Interviewer: Let's open on the part of the target that the binder covers: a patch made of two neighbouring strands, a helix near the end of the chain, and the loops beside them. The target is a dinitrogenase iron-molybdenum cofactor biosynthesis domain-containing protein from Campylobacterota, and the binder is a nanobody. The target reads: MKIIITSDGEWMNSKFCPHFEECKYIILYDTKTKEYSSMKSPAYQTKDKNKLISFLKAIFMKNIITGKDIDDKYFKIYIPQKKEATIEEVLIEFLESLNI
The starting binder reads: QVQLVESGGGLVQAGGSLRLSCAASGYIFSIKDVGWYRQAPGKERELVAGITIRSGFTYYADSVKGRFTISRDNAKNTVYLQMNSLKPEDTAVYYCAAETGRYLEFDYWGQGTQVTVSS

Structure prediction before any mutation:
Amino acid sequence: MKIIITSDGEWMNSKFCPHFEECKYIILYDTKTKEYSSMKSPAYQTKDKNKLISFLKAIFMKNIITGKDIDDKYFKIYIPQKKEATIEEVLIEFLESLNI
Amino acid sequence: QVQLVESGGGLVQAGGSLRLSCAASGYIFSIKDVGWYRQAPGKERELVAGITIRSGFTYYADSVKGRFTISRDNAKNTVYLQMNSLKPEDTAVYYCAAETGRYLEFDYWGQGTQVTVSS
Repeated sequence: MKIIITSDGEWMNSKFCPHFEECKYIILYDTKTKEYSSMKSPAYQTKDKNKLISFLKAIFMKNIITGKDIDDKYFKIYIPQKKEATIEEVLIEFLESLNI
Repeated sequence: QVQLVESGGGLVQAGGSLRLSCAASGYIFSIKDVGWYRQAPGKERELVAGITIRSGFTYYADSVKGRFTISRDNAKNTVYLQMNSLKPEDTAVYYCAAETGRYLEFDYWGQGTQVTVSS
């Protein structure tokens, strides 16, 4: 399973960004390999959520950890209980919710 | 305080392998993640691989994916970088770094170990 996390920074100890179109980075995590990567969000400069939505659909990413639902049925949105957290913390919370 | 000691660097021919070790001591329970950085002459320091200590989440720079593997032995407080299929472009001083705070960059660094890959 591949998971996208909206973030203020590039690393697992970076701050989770609950604002989908305002995040500076997105983190991609692969549950099979436990590997992650990061890139600048396509939506950051314009604050246009449709740029990030279109990008994520183009790379077939369905599982999103962010601060609120983005009203698009293509995605499965997980909203962390604790929004003042690191990327690692919100990722662990999500993975524990799936019992994996 | 945290102290980091690298070992395992050296001279190797292209296509060869090396394993770097980063042994941590001191207040090690504060370490959240460990990264391997490298710096070649005339270039900026770059992160090549990283691992979170608690969960084992890993990162690799694109230039080393499939060739380098980062791993940890929490019982020995040691992080390893297995470097396979080495290229002359991998020649650099390799630094181990640790992050202990929240939302902080890496705040403890080793002295570095030279890796030289000859053609």
How does the one sit on the other?

Designer: Residues are numbered sequentially along each chain. The binder's second loop, CDR2, does much of the covering. Its F57 reaches into a greasy pocket lined by the target's M12, Y29, L91, I92 and L95, while T52 and S55 hydrogen-bond to the target's E88. T58 pairs backbone to backbone with K34 and Y36 on a target strand. The third loop, CDR3, covers the target's N13 to K15 and A85 to T86 through Y103, and its R102 forms a salt bridge with E89. From the framework, L47 rests on W11. Everything we say here about structure or binding comes from computational prediction, not from measurement.

Interviewer: Round one is at the tip of that third loop. Explain what Y to W at position 103 does to the binding of the binder.

Designer: It is predicted to impair binding, by a large margin, so the starting design remains the baseline. Y103 pairs backbone to backbone with the target's N13, lies against S14, K15, A85 and T86, and hydrogen-bonds through its side chain to the backbone of A85. With W the prediction settles on no reliable arrangement, so there are no new contacts to read. My inference is that the bulkier ring system doesn't fit where tyrosine does.

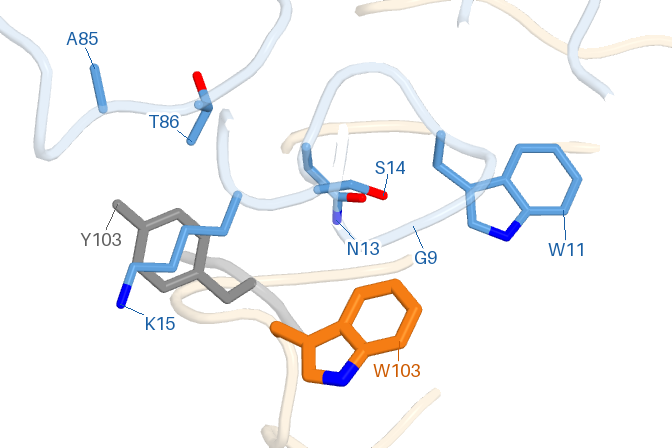
Y to W at position 103, with the old side chain in gray, the new one in orange and target residues including N13, K15, A85 and T86 in blue. Here and below, any dashes link polar atoms that lie close in one sampled model; some don't hold up in repeat predictions, and the text doesn't count them.

Interviewer: Please excuse the basic question, but what does Y to N at the same position, 103, do to affinity for the target?

Designer: It reduces it, and again the predicted loss is large. The baseline is unchanged. Asparagine is polar but small and has no ring, and once more the model finds no dependable placement for the binder. A likely reason is that N can't replace the broad aromatic surface tyrosine lays over S14, K15, A85 and T86.

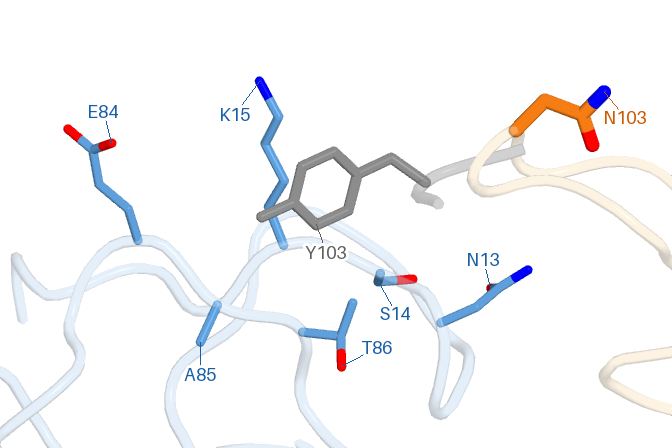
Y to N at position 103, drawn with the target's N13, S14, K15, E84, A85 and T86.

Interviewer: Round three moves to CDR2. How's binding affected by T to Y at position 58?

Designer: Positively, according to the prediction, and this substitution is carried forward as the new baseline. T58 pairs with the backbone of the target's K34 and Y36, and its side chain hydrogen-bonds to K34's backbone. Y58 gives up that side-chain bond but keeps the backbone pairing, and its ring now lies against K34 and E35. T52 loses its hydrogen bond to E88 along the way. The gain probably comes from the larger aromatic surface covering the strand.

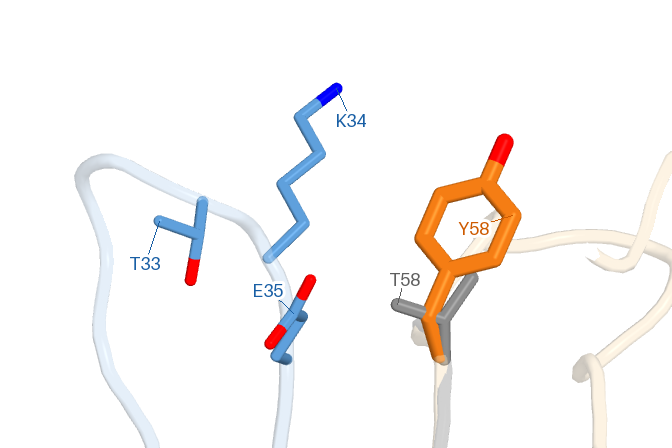
T to Y at position 58, beside the target's T33, K34 and E35.

Interviewer: Now CDR1. Categorise D to E at position 33: affinity-enhancing, affinity-reducing, or affinity-neutral.

Designer: Affinity-reducing, by prediction, so Y58 stays in the baseline and D33 stays with it. D33 sits near the target's E88, two negative charges close together. The longer E33 leaves that clash and gains a hydrogen bond to Y36, which looks favorable on paper. The only listed loss is S55's packing against E88. The contacts don't really explain the result.

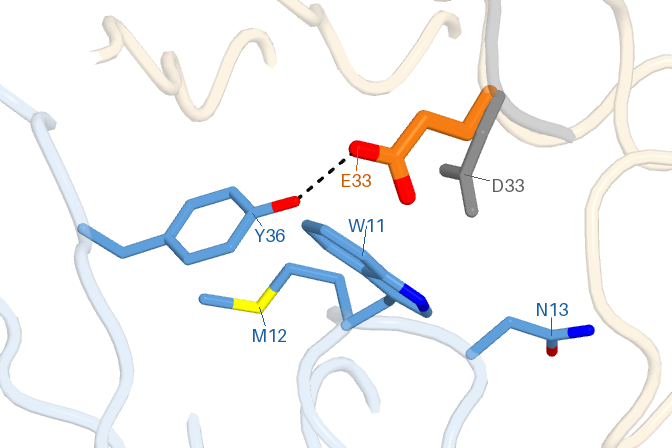
D to E at position 33, with the target's W11, M12, N13 and Y36.

Interviewer: Can S to L at position 55 be regarded as beneficial for engagement of the target?

Designer: No, it is predicted to be detrimental, and heavily so. The baseline holds. S55 is a small polar residue in CDR2 that hydrogen-bonds to the target's E88. L55 can't make that side-chain bond, though its backbone still bonds to E88 and its side chain touches I92. Meanwhile F57 loses its contacts with I92 and L95. It may be that the bulky leucine competes with F57 for the same greasy ground.

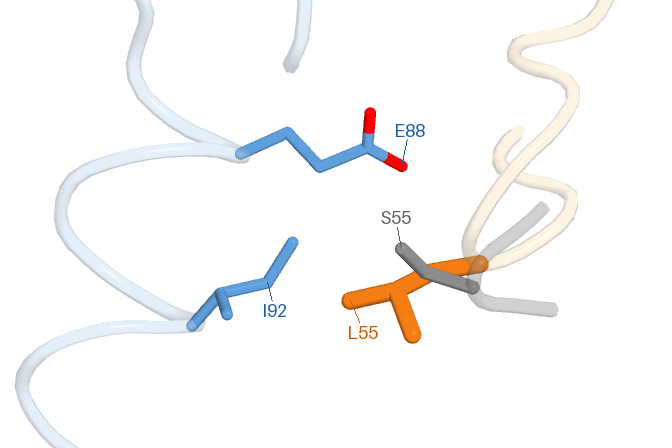
S to L at position 55, next to the target's E88 and I92.

Interviewer: Back to CDR3. Rank E to K at position 99 against the running best: which binds the target more strongly?

Designer: Neither; the predictions treat them as equivalent, and the baseline keeps E99. That glutamate hydrogen-bonds to the target's N13 and lies against it. K99 reverses the charge and hardly meets N13 at all, while T52 regains its hydrogen bond to E88. The contact at 99 seems to contribute little.

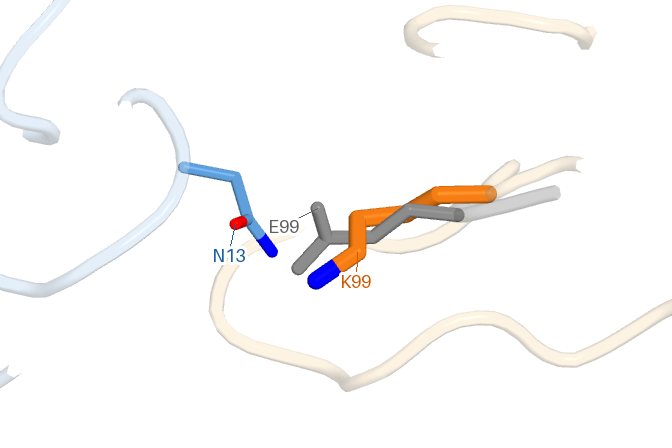
E to K at position 99, near the target's N13.

Interviewer: Round seven returns to CDR2. Explain what Y to R at position 59 does to the binding of the binder.

Designer: It is predicted to enhance binding, and R59 joins the baseline. Y59 rests on the target's Y36 and S37. R59 still lies on Y36, adds W11, and hydrogen-bonds to S38 and to the backbone of E10. There are small losses elsewhere, such as Y60's contact with E35. The likely advantage is a long, polar, charged side chain that reaches several partners at once.

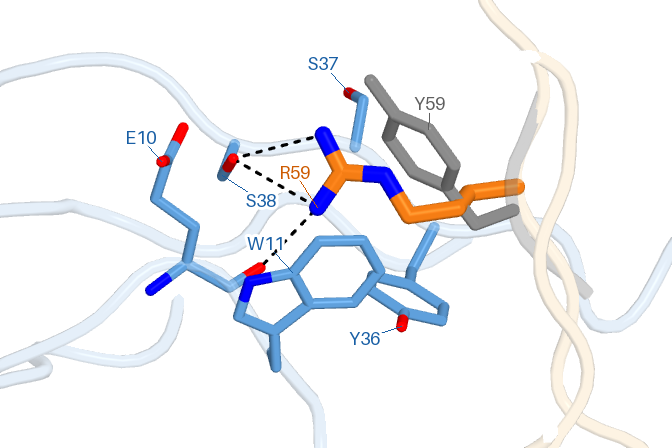
Y to R at position 59, among the target's E10, W11, Y36, S37 and S38.

Interviewer: With that new baseline, S to L at position 55 comes up again. What does it do to affinity for the target this time?

Designer: It reduces it, in the model's view, though the drop is less severe than before. S55 stays in the baseline. Here S55 bonds through its backbone to the target's K34 and through its side chain to E88. L55 keeps the first, loses the second and touches I92 instead, while F57 again gives up its own contact with I92. As before, greasy bulk seems a poor trade for a small polar group beside E88.

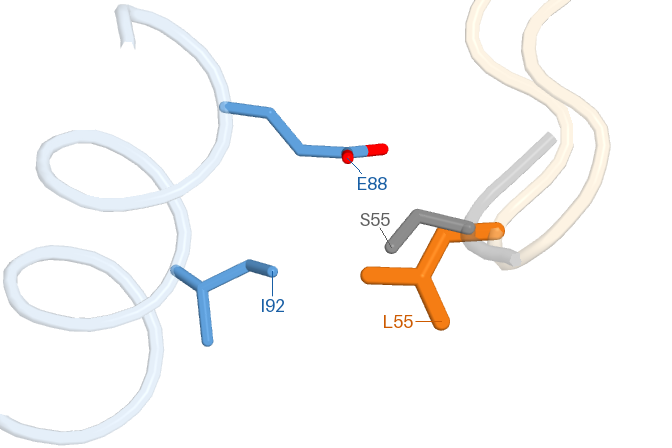
S to L at position 55 in the updated binder, with the target's E88 and I92.

Interviewer: How's binding affected by T to R at position 100, in CDR3?

Designer: Negatively, the predictions say, so T100 is retained. T100 only grazes the target's N13, and R100 does no more. The one recorded loss is next door but one, where R102 no longer lies against T86. That is thin evidence, and the contacts leave most of the decline unexplained.

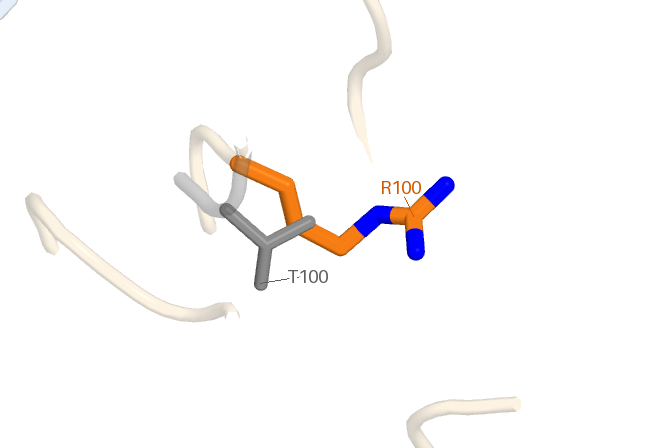
T to R at position 100, where no target residue is close enough to be drawn.

Interviewer: Then the opposite charge at the same place. Categorise T to D at position 100: affinity-enhancing, affinity-reducing, or affinity-neutral.

Designer: Affinity-reducing, as computed, and the baseline is untouched. D100 has no lasting contact with the target, and R102 again loses T86. Since a positive and a negative residue both do worse here, the sign of the charge can't be the whole story. The contacts don't say what is.

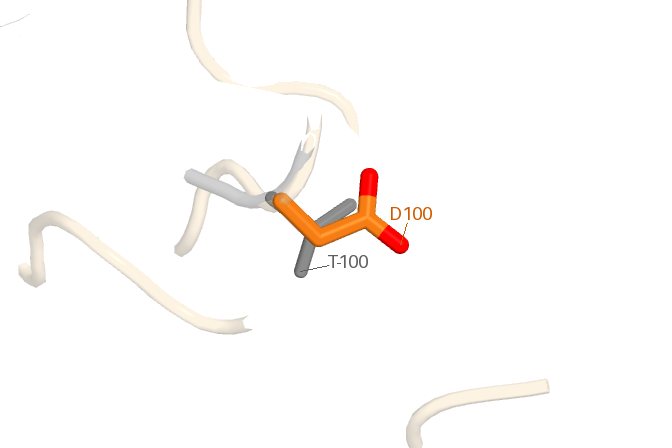
T to D at position 100, again with no target residue close enough to be drawn.

Interviewer: Round eleven makes two substitutions together in CDR2: G to R at position 50 and G to D at position 56. Can the pair be regarded as beneficial for engagement of the target?

Designer: Yes, it is predicted to be beneficial, and both go into the baseline. G50 has no steady contact with the target, whereas R50 lies against W11. Position 56 only grazes K34, before and after. R59 also picks up S37, and Y60 picks up E35, while Y58 loses its contacts with T33. The new contact with W11 is a plausible contributor, but the two changes arrive together, so neither can claim the gain.

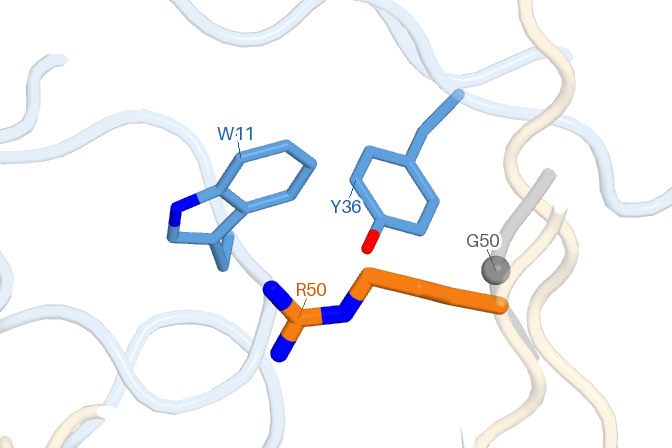
G to R at position 50, beside the target's W11 and Y36.

Interviewer: Now a reversal. Rank R to Y at position 59 against the running best: which binds the target more strongly?

Designer: Neither; they look equivalent in the predictions, and R59 stays in the baseline. Y59 still lies on the target's W11 and Y36, but the hydrogen bonds to S38 and to E10's backbone disappear, as does the contact with S37. So arginine's earlier advantage doesn't show in this new setting. Perhaps tyrosine's aromatic surface makes up for the lost polar contacts.

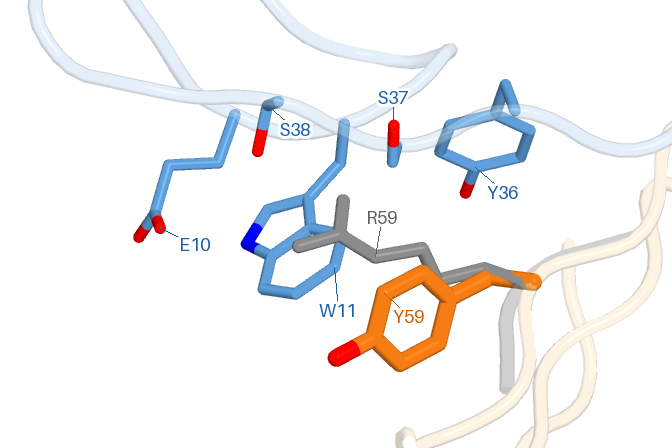
R to Y at position 59, with the target's E10, W11, Y36, S37 and S38.

Interviewer: Another pair: K to F at position 32 in CDR1, and Y to T at position 103. Explain what they do to the binding of the binder.

Designer: Together they are predicted to impair binding badly, and neither is kept. The whole binder shifts on the target. T103 has no steady contact, so the pairing with N13 and the coverage of K15, E84, A85 and T86 all go. F32 touches nothing lasting either, though K32 only grazes N13 to begin with. Losing the tyrosine ring is a likely cause, given the other replacements at 103, but this pair doesn't separate the two effects.

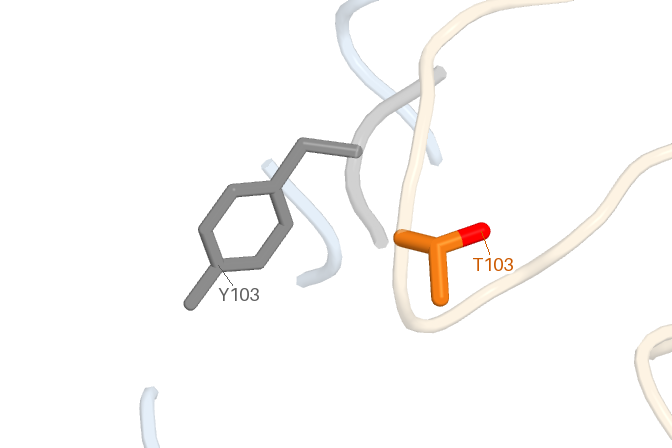
Y to T at position 103, with the old binder laid onto the new pose and no target residue close enough to be drawn.

Interviewer: What does R to Q at position 59 do to affinity for the target?

Designer: It reduces it, on the model's reckoning, so R59 remains. Q59 still touches W11 and Y36 and hydrogen-bonds to Y36, but loses S37, S38 and the backbone of E10. Tyrosine loses those too without a predicted penalty, so they can't be the full explanation. One reading is that glutamine has neither arginine's length and charge nor tyrosine's ring.

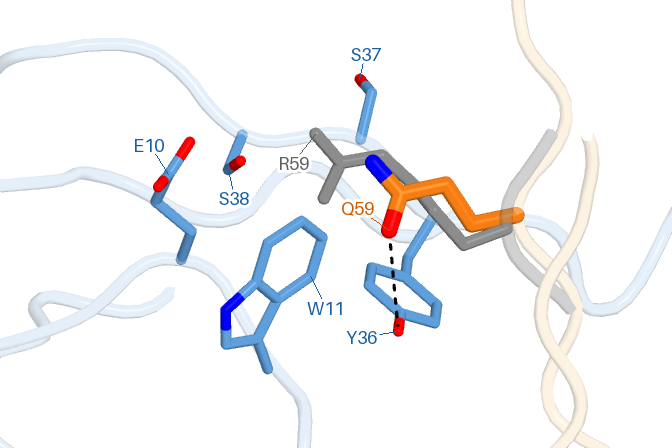
R to Q at position 59, among the target's E10, W11, Y36, S37 and S38.

Interviewer: Two more together in CDR2: S to I at position 55 and F to L at position 57. How's binding affected?

Designer: Negatively, and the predicted drop is large; the baseline keeps S55 and F57. I55 swaps the hydrogen bonds to K34 and E88 for contact with I92. L57 still reaches M12, Y29 and Y36, but no longer touches E88, L91, I92 or L95. Leucine is smaller than phenylalanine and has no ring, so it probably fills the pocket less well. How the damage divides between the two can't be told.

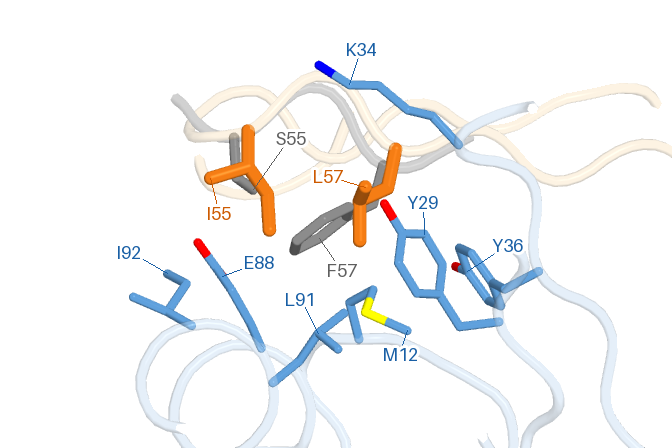
S to I at position 55 and F to L at position 57, with the target's M12, Y29, K34, Y36, E88, L91 and I92.

Interviewer: Position 99 once more, now E to L. Is it affinity-enhancing, affinity-reducing, or affinity-neutral?

Designer: Affinity-neutral, as predicted, and E99 stays. L99 lies against the target's N13, which E99 only grazes in this baseline. Around it, R50 gains a hydrogen bond to N13, while G101 loses one to N13 and Y103 loses its bond to A85's backbone. Those gains and losses may roughly cancel.

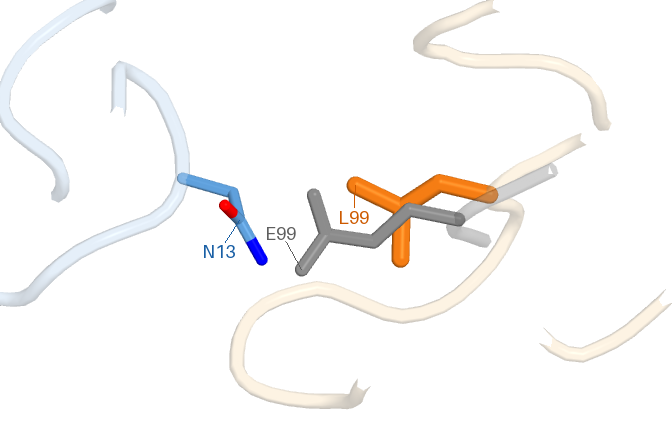
E to L at position 99, near the target's N13.

Interviewer: That is the last round. Which design finishes best?

Designer: The baseline from round eleven, carrying R50, D56, Y58 and R59. It is predicted to bind far better than the starting design, and its modelled interface is confident. Whether it binds in reality is unknown. It reads: QVQLVESGGGLVQAGGSLRLSCAASGYIFSIKDVGWYRQAPGKERELVARITIRSDFYRYADSVKGRFTISRDNAKNTVYLQMNSLKPEDTAVYYCAAETGRYLEFDYWGQGTQVTVSS

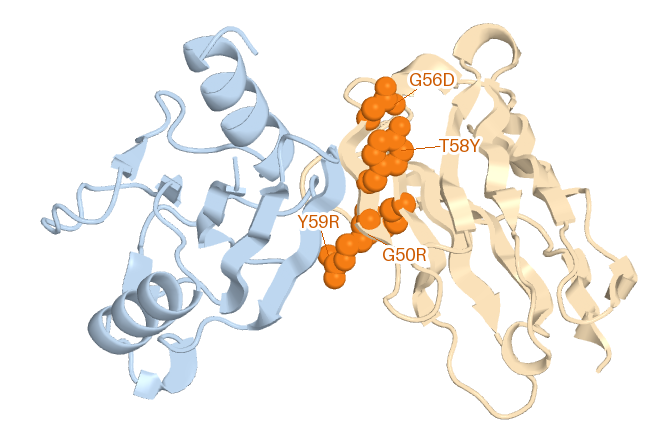
The whole final complex, target in pale blue and binder in pale orange, with the side chains that differ from the start as orange spheres.

Interviewer: So what does this target want from a binder?

Designer: The predictions favor a tyrosine at 103, over the target's K15 and A85 to T86; W and N both fare far worse, and T does too in a pair. They favor an aromatic residue at 57 for the pocket around L91, I92 and L95, though leucine there is tried only alongside a change at 55. Position 55 wants something small and polar beside E88, and leucine loses there twice.

Along the strand, tyrosine at 58 is favored over threonine for covering K34 and E35. At 59, arginine or tyrosine suits W11 and Y36, while glutamine does worse; arginine's edge over tyrosine depends on the rest of the design. Arginine at 50 looks useful against W11, but it is tested only together with D56.

As for what to avoid, keep D33 rather than lengthening it to E, and leave T100 free of either charge, even though the contacts explain neither case well. Position 99 is tolerant: E, K and L come out level, so it is a poor place to look for gains.